The binder covers a mostly helical face of PTS fructose transporter subunit IIABC from Planctomycetota, where exposed leucines and small residues are bordered by arginines and neighboring loops. The starting design is a 94-residue minibinder. All structures and binding outcomes here are computational predictions, and none has been measured.

Target sequence: MHAYTEEQLASLEGGKSPEQPERIVGTLLLPDCVAVPLQARTRGSVLQELVAVAEKSWQVYDAEAILNAVKQREEMASTALENGVAIPHPHRPLPNALGDAVVAYGRTSTGIPFGGPRGTLTDIFFLVCSRDDRSHLRTLARLSRLLLRPTMLDELRAAQSPAETFEALDAAERELLGV

Starting binder: SAKLSKKQKEDFEAYLRALARAEENEEDGTDYPPAESLEDMEAYLNLVELFLPGEPSPPLPSFKPEDYTPEERKEELKDLRAYLKIIRAKIKAQ

The predicted pose of the binder on its target:
Amino acid sequence: MHAYTEEQLASLEGGKSPEQPERIVGTLLLPDCVAVPLQARTRGSVLQELVAVAEKSWQVYDAEAILNAVKQREEMASTALENGVAIPHPHRPLPNALGDAVVAYGRTSTGIPFGGPRGTLTDIFFLVCSRDDRSHLRTLARLSRLLLRPTMLDELRAAQSPAETFEALDAAERELLGV
Amino acid sequence: SAKLSKKQKEDFEAYLRALARAEENEEDGTDYPPAESLEDMEAYLNLVELFLPGEPSPPLPSFKPEDYTPEERKEELKDLRAYLKIIRAKIKAQ
Repeated sequence: MHAYTEEQLASLEGGKSPEQPERIVGTLLLPDCVAVPLQARTRGSVLQELVAVAEKSWQVYDAEAILNAVKQREEMASTALENGVAIPHPHRPLPNALGDAVVAYGRTSTGIPFGGPRGTLTDIFFLVCSRDDRSHLRTLARLSRLLLRPTMLDELRAAQSPAETFEALDAAERELLGV
Repeated sequence: SAKLSKKQKEDFEAYLRALARAEENEEDGTDYPPAESLEDMEAYLNLVELFLPGEPSPPLPSFKPEDYTPEERKEELKDLRAYLKIIRAKIKAQ
């Protein structure tokens, strides 16, 4: 094995910390990309509003292409879960429509029909827009880990502002990763 | 597009059960699955998407496991297992 520690090797390779896993909250899901409440009340208007929320990142180069791809994907099979969460996303990454990956969050004041199992209503939405398949899968995977935390949904539903929402997500992800 | 055959669905369910058993035994099972297993798990997560009607599989990811620290791979595996748990629950709810 080399004489250098992993931290020393990371410094030689340009500064990435090898012992801190990448976080999505604060990097892909920016504070400005949180809407609480979402104003939309229908399936199509929710998707339209979520794309508009993502545009606040300045990473969306072609909002219409993203919205159309997300609508198509959602029409194929709903992303709504039994717990009232949906994770709309394009079926394939759209690298020409994005500067970088972006996640947008929205919560409606009351549940809306979004194709959830056995008619379950949806009130929490994570729009995921990725430039490649690997980062898309990583983002979905990290979100899934956040959503499985026992208190996560209660905290999100209790949050009264975009700032409180962002702080809840940020704290949860840091706790998962031990940072 | 293509509808899964009965055999394909049965093979896929057997694979998901094997992953669930591996997850339960992970305390010292950093070698189950091995490094290729992380890549294999990502490939099988792409196949999980086939339970969503009309979805084509995403392409297999490509990465070199030696470019990541053991801790980064461990966290990524935890993330992927959580995603599988959600997908299994969604399939079961159908």

## Mutant 1: F63A+Y83R

The binder's F63, in a loop, only grazes target R134, while Y83 on helix 3 lies against target L137, L140, A141 and S144. Replacing both is predicted to destabilize the complex, and no reliable binding pose emerges. Arginine probably suits that largely nonpolar patch poorly, though the loss of F63 could also contribute.

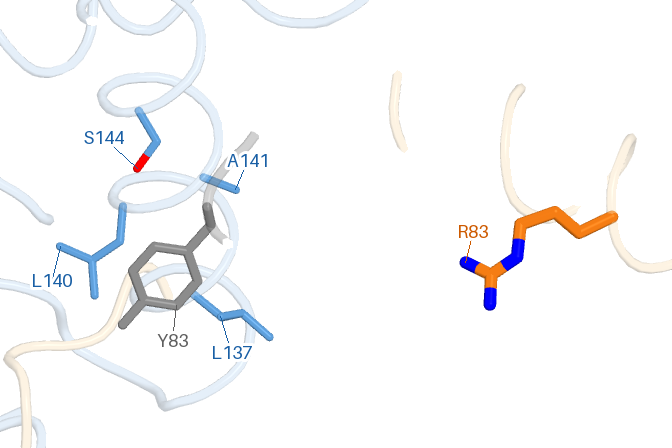
Binder Y83R, overlaid on the earlier pose near target L137, L140, A141 and S144, with the old side chain gray, the new one orange and target residues blue. Throughout, dashed lines are the polar contacts of just the one model drawn; the text follows the consensus of the predictions, so the two can differ.

## Mutant 2: A82L

A82, on binder helix 3, sits against target S144 and R145. Leucine here is inferior by the score, and the model cannot place the binder with confidence. The helices likely approach too closely to admit a larger side chain.

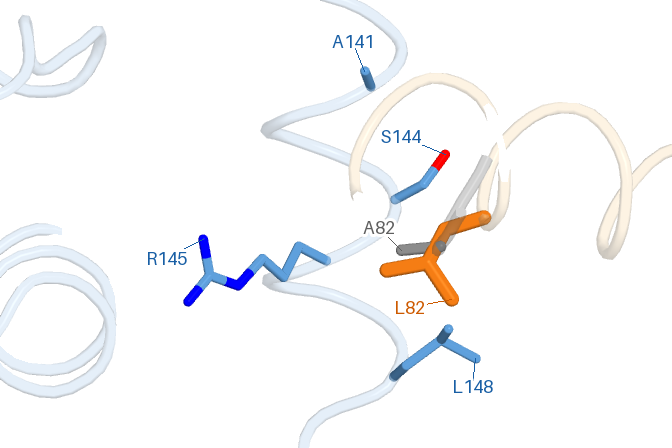
A82L overlaid on the earlier pose, with target A141, S144, R145 and L148.

## Mutant 3: Y83N

This time the binder's Y83, which covers the target patch around L137 and A141, changes alone. The mutation is predicted to destabilize the complex and leaves the pose uncertain. Asparagine is short and polar, so it probably cannot replace the ring's broad packing. With the first mutant, this suggests the site wants a large, mostly nonpolar residue.

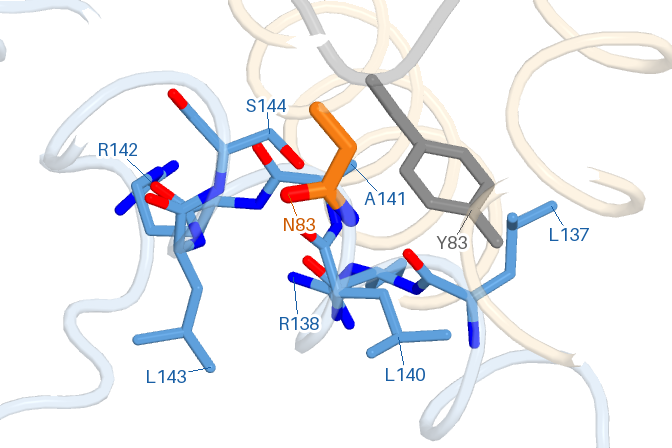
Y83N overlaid on the earlier pose, with target residues including L137, L140, A141 and S144.

## Mutant 4: E75K

E75 on binder helix 3 forms a salt bridge with target R145 and touches P21. The lysine mutant scores as inferior, again without a trustworthy pose. Reversing the charge beside an arginine presumably turns attraction into repulsion.

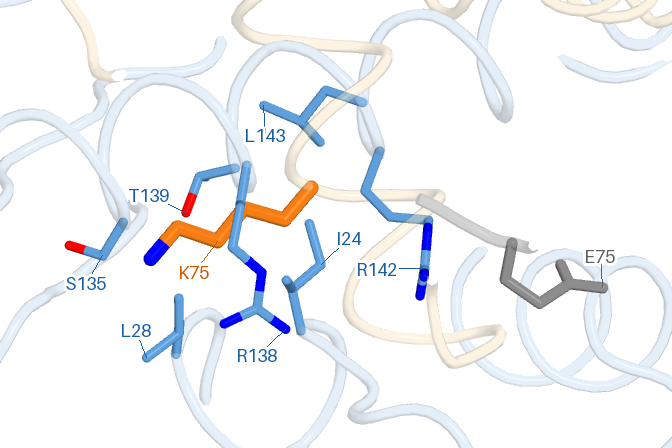
E75K overlaid on the earlier pose, with target residues including R138, T139 and R142.

## Mutant 5: L19Q+K90Q

L19 on binder helix 1 has no lasting target contact. K90 on helix 3 hydrogen-bonds to the backbone of target S78 and A80 and leans on L81. The pair is predicted to stabilize the complex and becomes the best design so far.

Q19 remains off the interface, and Q90 keeps only the L81 contact. Elsewhere, binder E55 gains a hydrogen bond to target H89, and binder P61 leaves R134. Shedding a positive charge may help against this arginine-rich face, but neither mutation is tested alone.

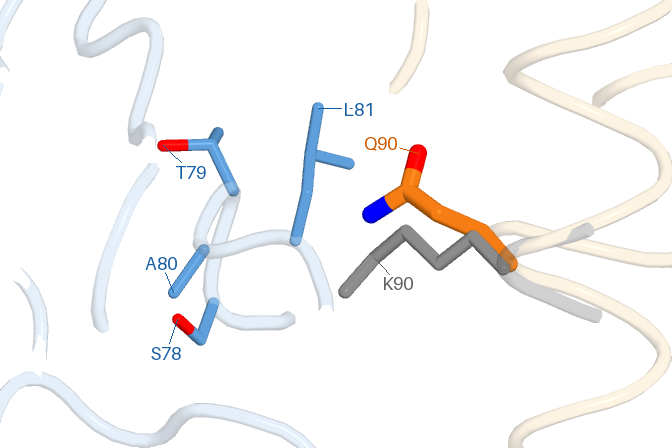
K90Q beside target S78, T79, A80 and L81.

## Mutant 6: A35F

A35 lies in a binder loop with no consistent target contact. Phenylalanine proves inferior by the score to the best design so far. The ring finds no partner either, and the pose shifts: binder G54 loses its backbone hydrogen bonds to target R73 and H91, and E55 its salt bridge to R73. New packing by binder P53 and Y68 apparently does not compensate.

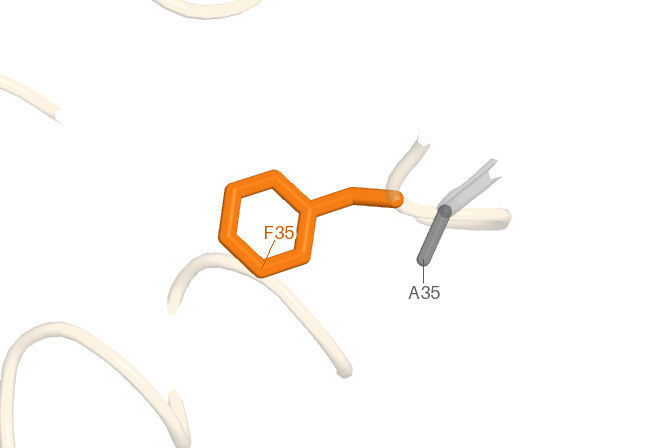
A35F, with no target residue near enough to be drawn.

## Mutant 7: P53A+E76D

P53, on binder helix 2, brushes target R73 and A77, while E76 on helix 3 forms a salt bridge with target R138. Together the mutations are predicted to stabilize the complex by a large margin, and both are carried forward.

A53 makes no regular contact, and the shorter D76 keeps the salt bridge. The binder settles differently, giving up the G54 and E55 bonds to target R73 while its loop residues T30 and D31 hydrogen-bond to target D133. Removing a rigid proline or shortening the acid could each favor this arrangement, so the gain belongs to the pair.

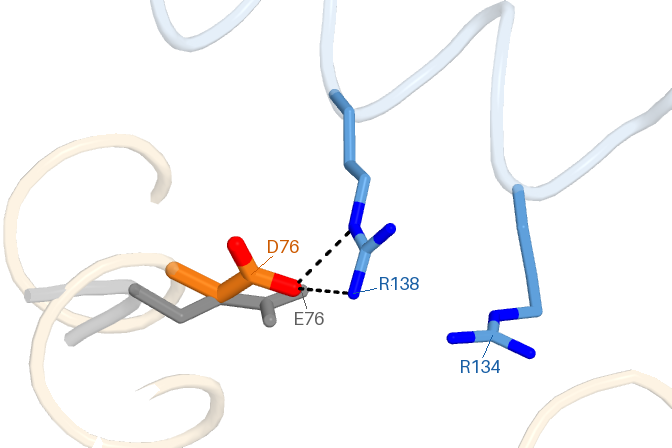
E76D with target R134 and R138.

## Mutant 8: Q90A

In the new pose, binder Q90 hydrogen-bonds to the backbone of target S78 and rests on L81. Alanine leaves the score essentially unchanged and is not kept. Both contacts disappear while binder I86 picks up target L148, which suggests the glutamine is dispensable.

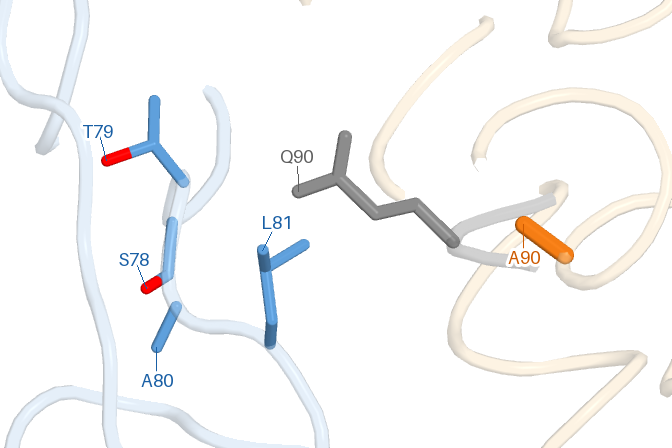
Q90A near target S78, T79, A80 and L81.

## Mutant 9: T30V+K85Q

The binder's loop residue T30 touches target R92 and hydrogen-bonds to D133, and K85 on helix 3 lies against target L148. Predicted stability stays about level, so neither mutation is retained. V30 still meets R92 but has no hydroxyl for D133, and Q85 still reaches L148. Neither that hydrogen bond nor the lysine's charge appears essential, although opposing effects could cancel.

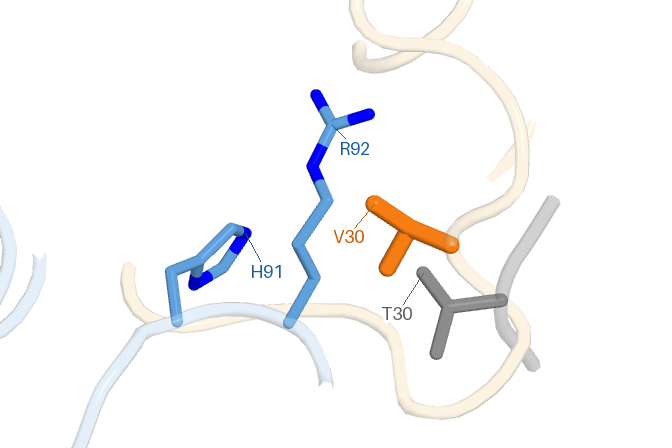
T30V near target H91 and R92, with the old binder overlaid on the new pose.

## Mutant 10: Q90M

Methionine replaces the binder glutamine that contacts target S78 and L81. By the score, this ties with the best design so far, which stays in place. M90 trades the hydrogen bond for packing against target T79 and L81. Since alanine does about as well, this site seems to care little about side-chain size or polarity.

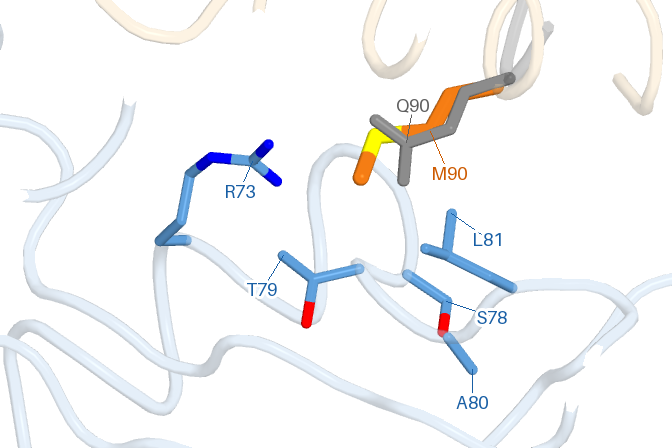
Q90M with target R73, S78, T79, A80 and L81.

## Mutant 11: D31I+A35L

Binder D31 hydrogen-bonds through its backbone to target D133, which brings their negative charges close. A35, in the same loop, now nestles against target M76 and H91. The double mutant is predicted to be about as stable as before and is set aside.

I31 packs against D133, but L35 holds no contact, and the neighboring Y32 and P33 lose their links to target H136 and H91. Any relief of charge repulsion may be offset by poorer seating of the loop.

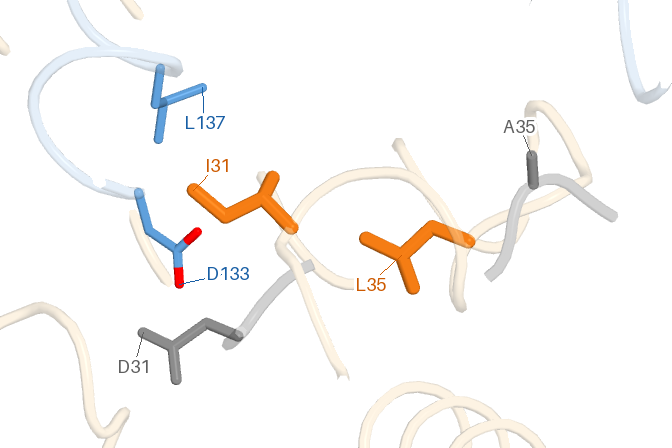
D31I+A35L with target D133 and L137, the old binder overlaid on the new pose.

## Mutant 12: E36L

E36, also in that binder loop, only skims target M76. Leucine makes no appreciable difference to the score and is not adopted. It does reach target H91, but this peripheral contact apparently adds little.

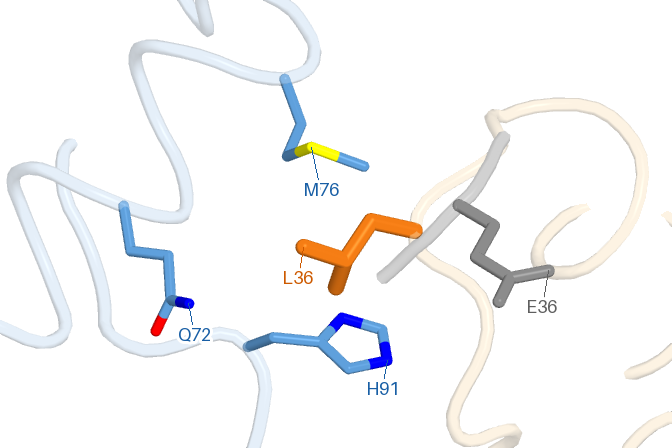
E36L near target Q72, M76 and H91.

## Mutant 13: A35F

The mutation from mutant 6 returns, now with binder A35 resting on target M76 and H91. Here it is superior by the score and joins the best design so far.

The ring itself makes only glancing contact with those residues. Binder P34 gains packing on target R92, S62 on D133 and I86 on L148, while P33 loses its backbone hydrogen bond to H91. The benefit is therefore probably indirect, through how the loop sits, and the opposite outcome earlier suggests that it depends on the surrounding pose.

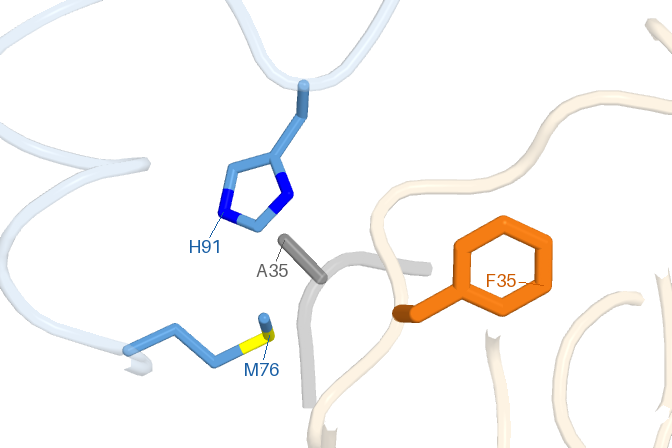
A35F beside target M76 and H91.

## Mutant 14: E71F+D79F

Both positions are on binder helix 3. E71 has no persistent target contact, whereas D79 sits against target A141 and forms salt bridges with R142 and R145. The pair is predicted to destabilize the complex severely, and no dependable pose is found. Swapping a well-paired acid for a bulky ring at position 79 is the likelier cause, though E71F may share the blame.

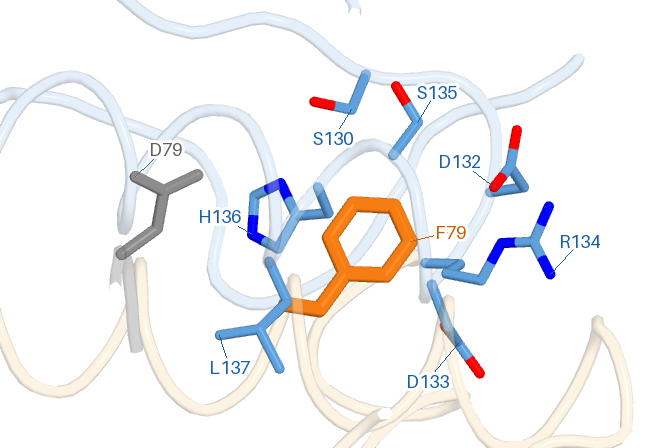
D79F overlaid on the earlier pose, with target residues including D133, R134, H136 and L137.

## Mutant 15: Y68H+Q90P

The binder's loop residue Y68 leans on target R134, and Q90 contacts target S78 and L81. This combination is inferior by the score. H68 keeps the packing and adds a hydrogen bond to R134, but P90 loses contact, and binder A93 leaves target P117. Because alanine and methionine are tolerated at 90, proline distorting the end of helix 3 is a plausible explanation, although Y68H cannot be ruled out.

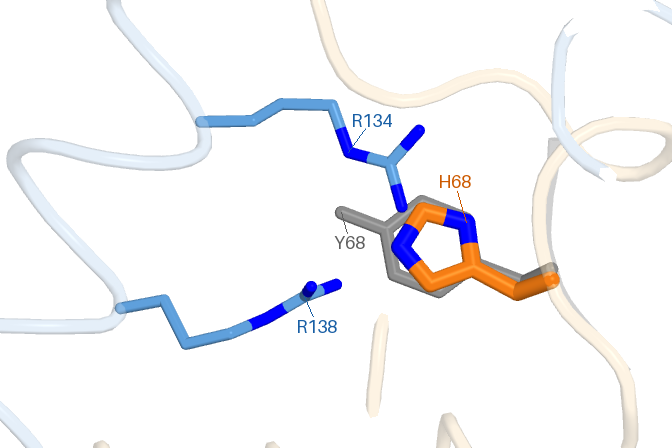
Y68H with target R134 and R138.

## What the predictions favor

The best design overall is mutant 13, carrying L19Q+A35F+P53A+E76D+K90Q. It is far superior to the start by the score, and its interface is modelled with confidence.

Final binder: SAKLSKKQKEDFEAYLRAQARAEENEEDGTDYPPFESLEDMEAYLNLVELFLAGEPSPPLPSFKPEDYTPEERKEDLKDLRAYLKIIRAQIKAQ

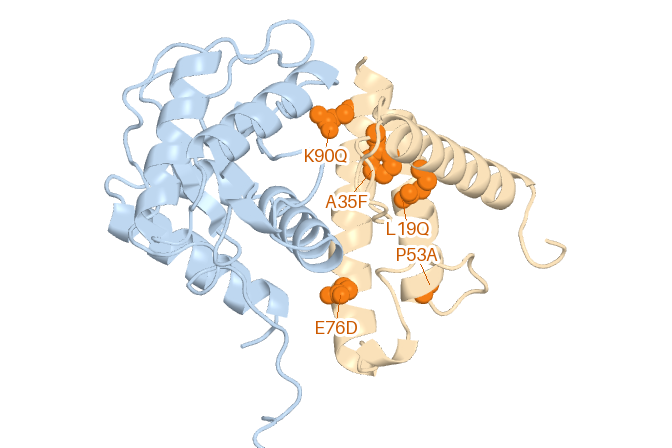
The final complex, with the target pale blue, the binder pale orange and the side chains that differ from the start as orange spheres.

The predictions favor binder helix 3 as the core of the interface. It needs a large, mostly nonpolar residue such as Y83 over target L137, L140 and A141, and a small one at 82 against S144 and R145. Acids at 75, 76 and 79 match target R145, R138 and R142. Binder L45, V48, F63 and L80 surround target L137, and I86 meets L81 and L148, though none of these is tested alone.

The edges are more forgiving. Position 90 accepts glutamine, alanine or methionine, and the loop from 30 to 36 tolerates several hydrophobic replacements, with F35 helping only in the later pose. Avoid bulk at 82, a short polar residue at 83 and a positive charge at 75. On the less direct evidence of double mutants, also avoid arginine at 83, an aromatic ring at 79 and proline at 90.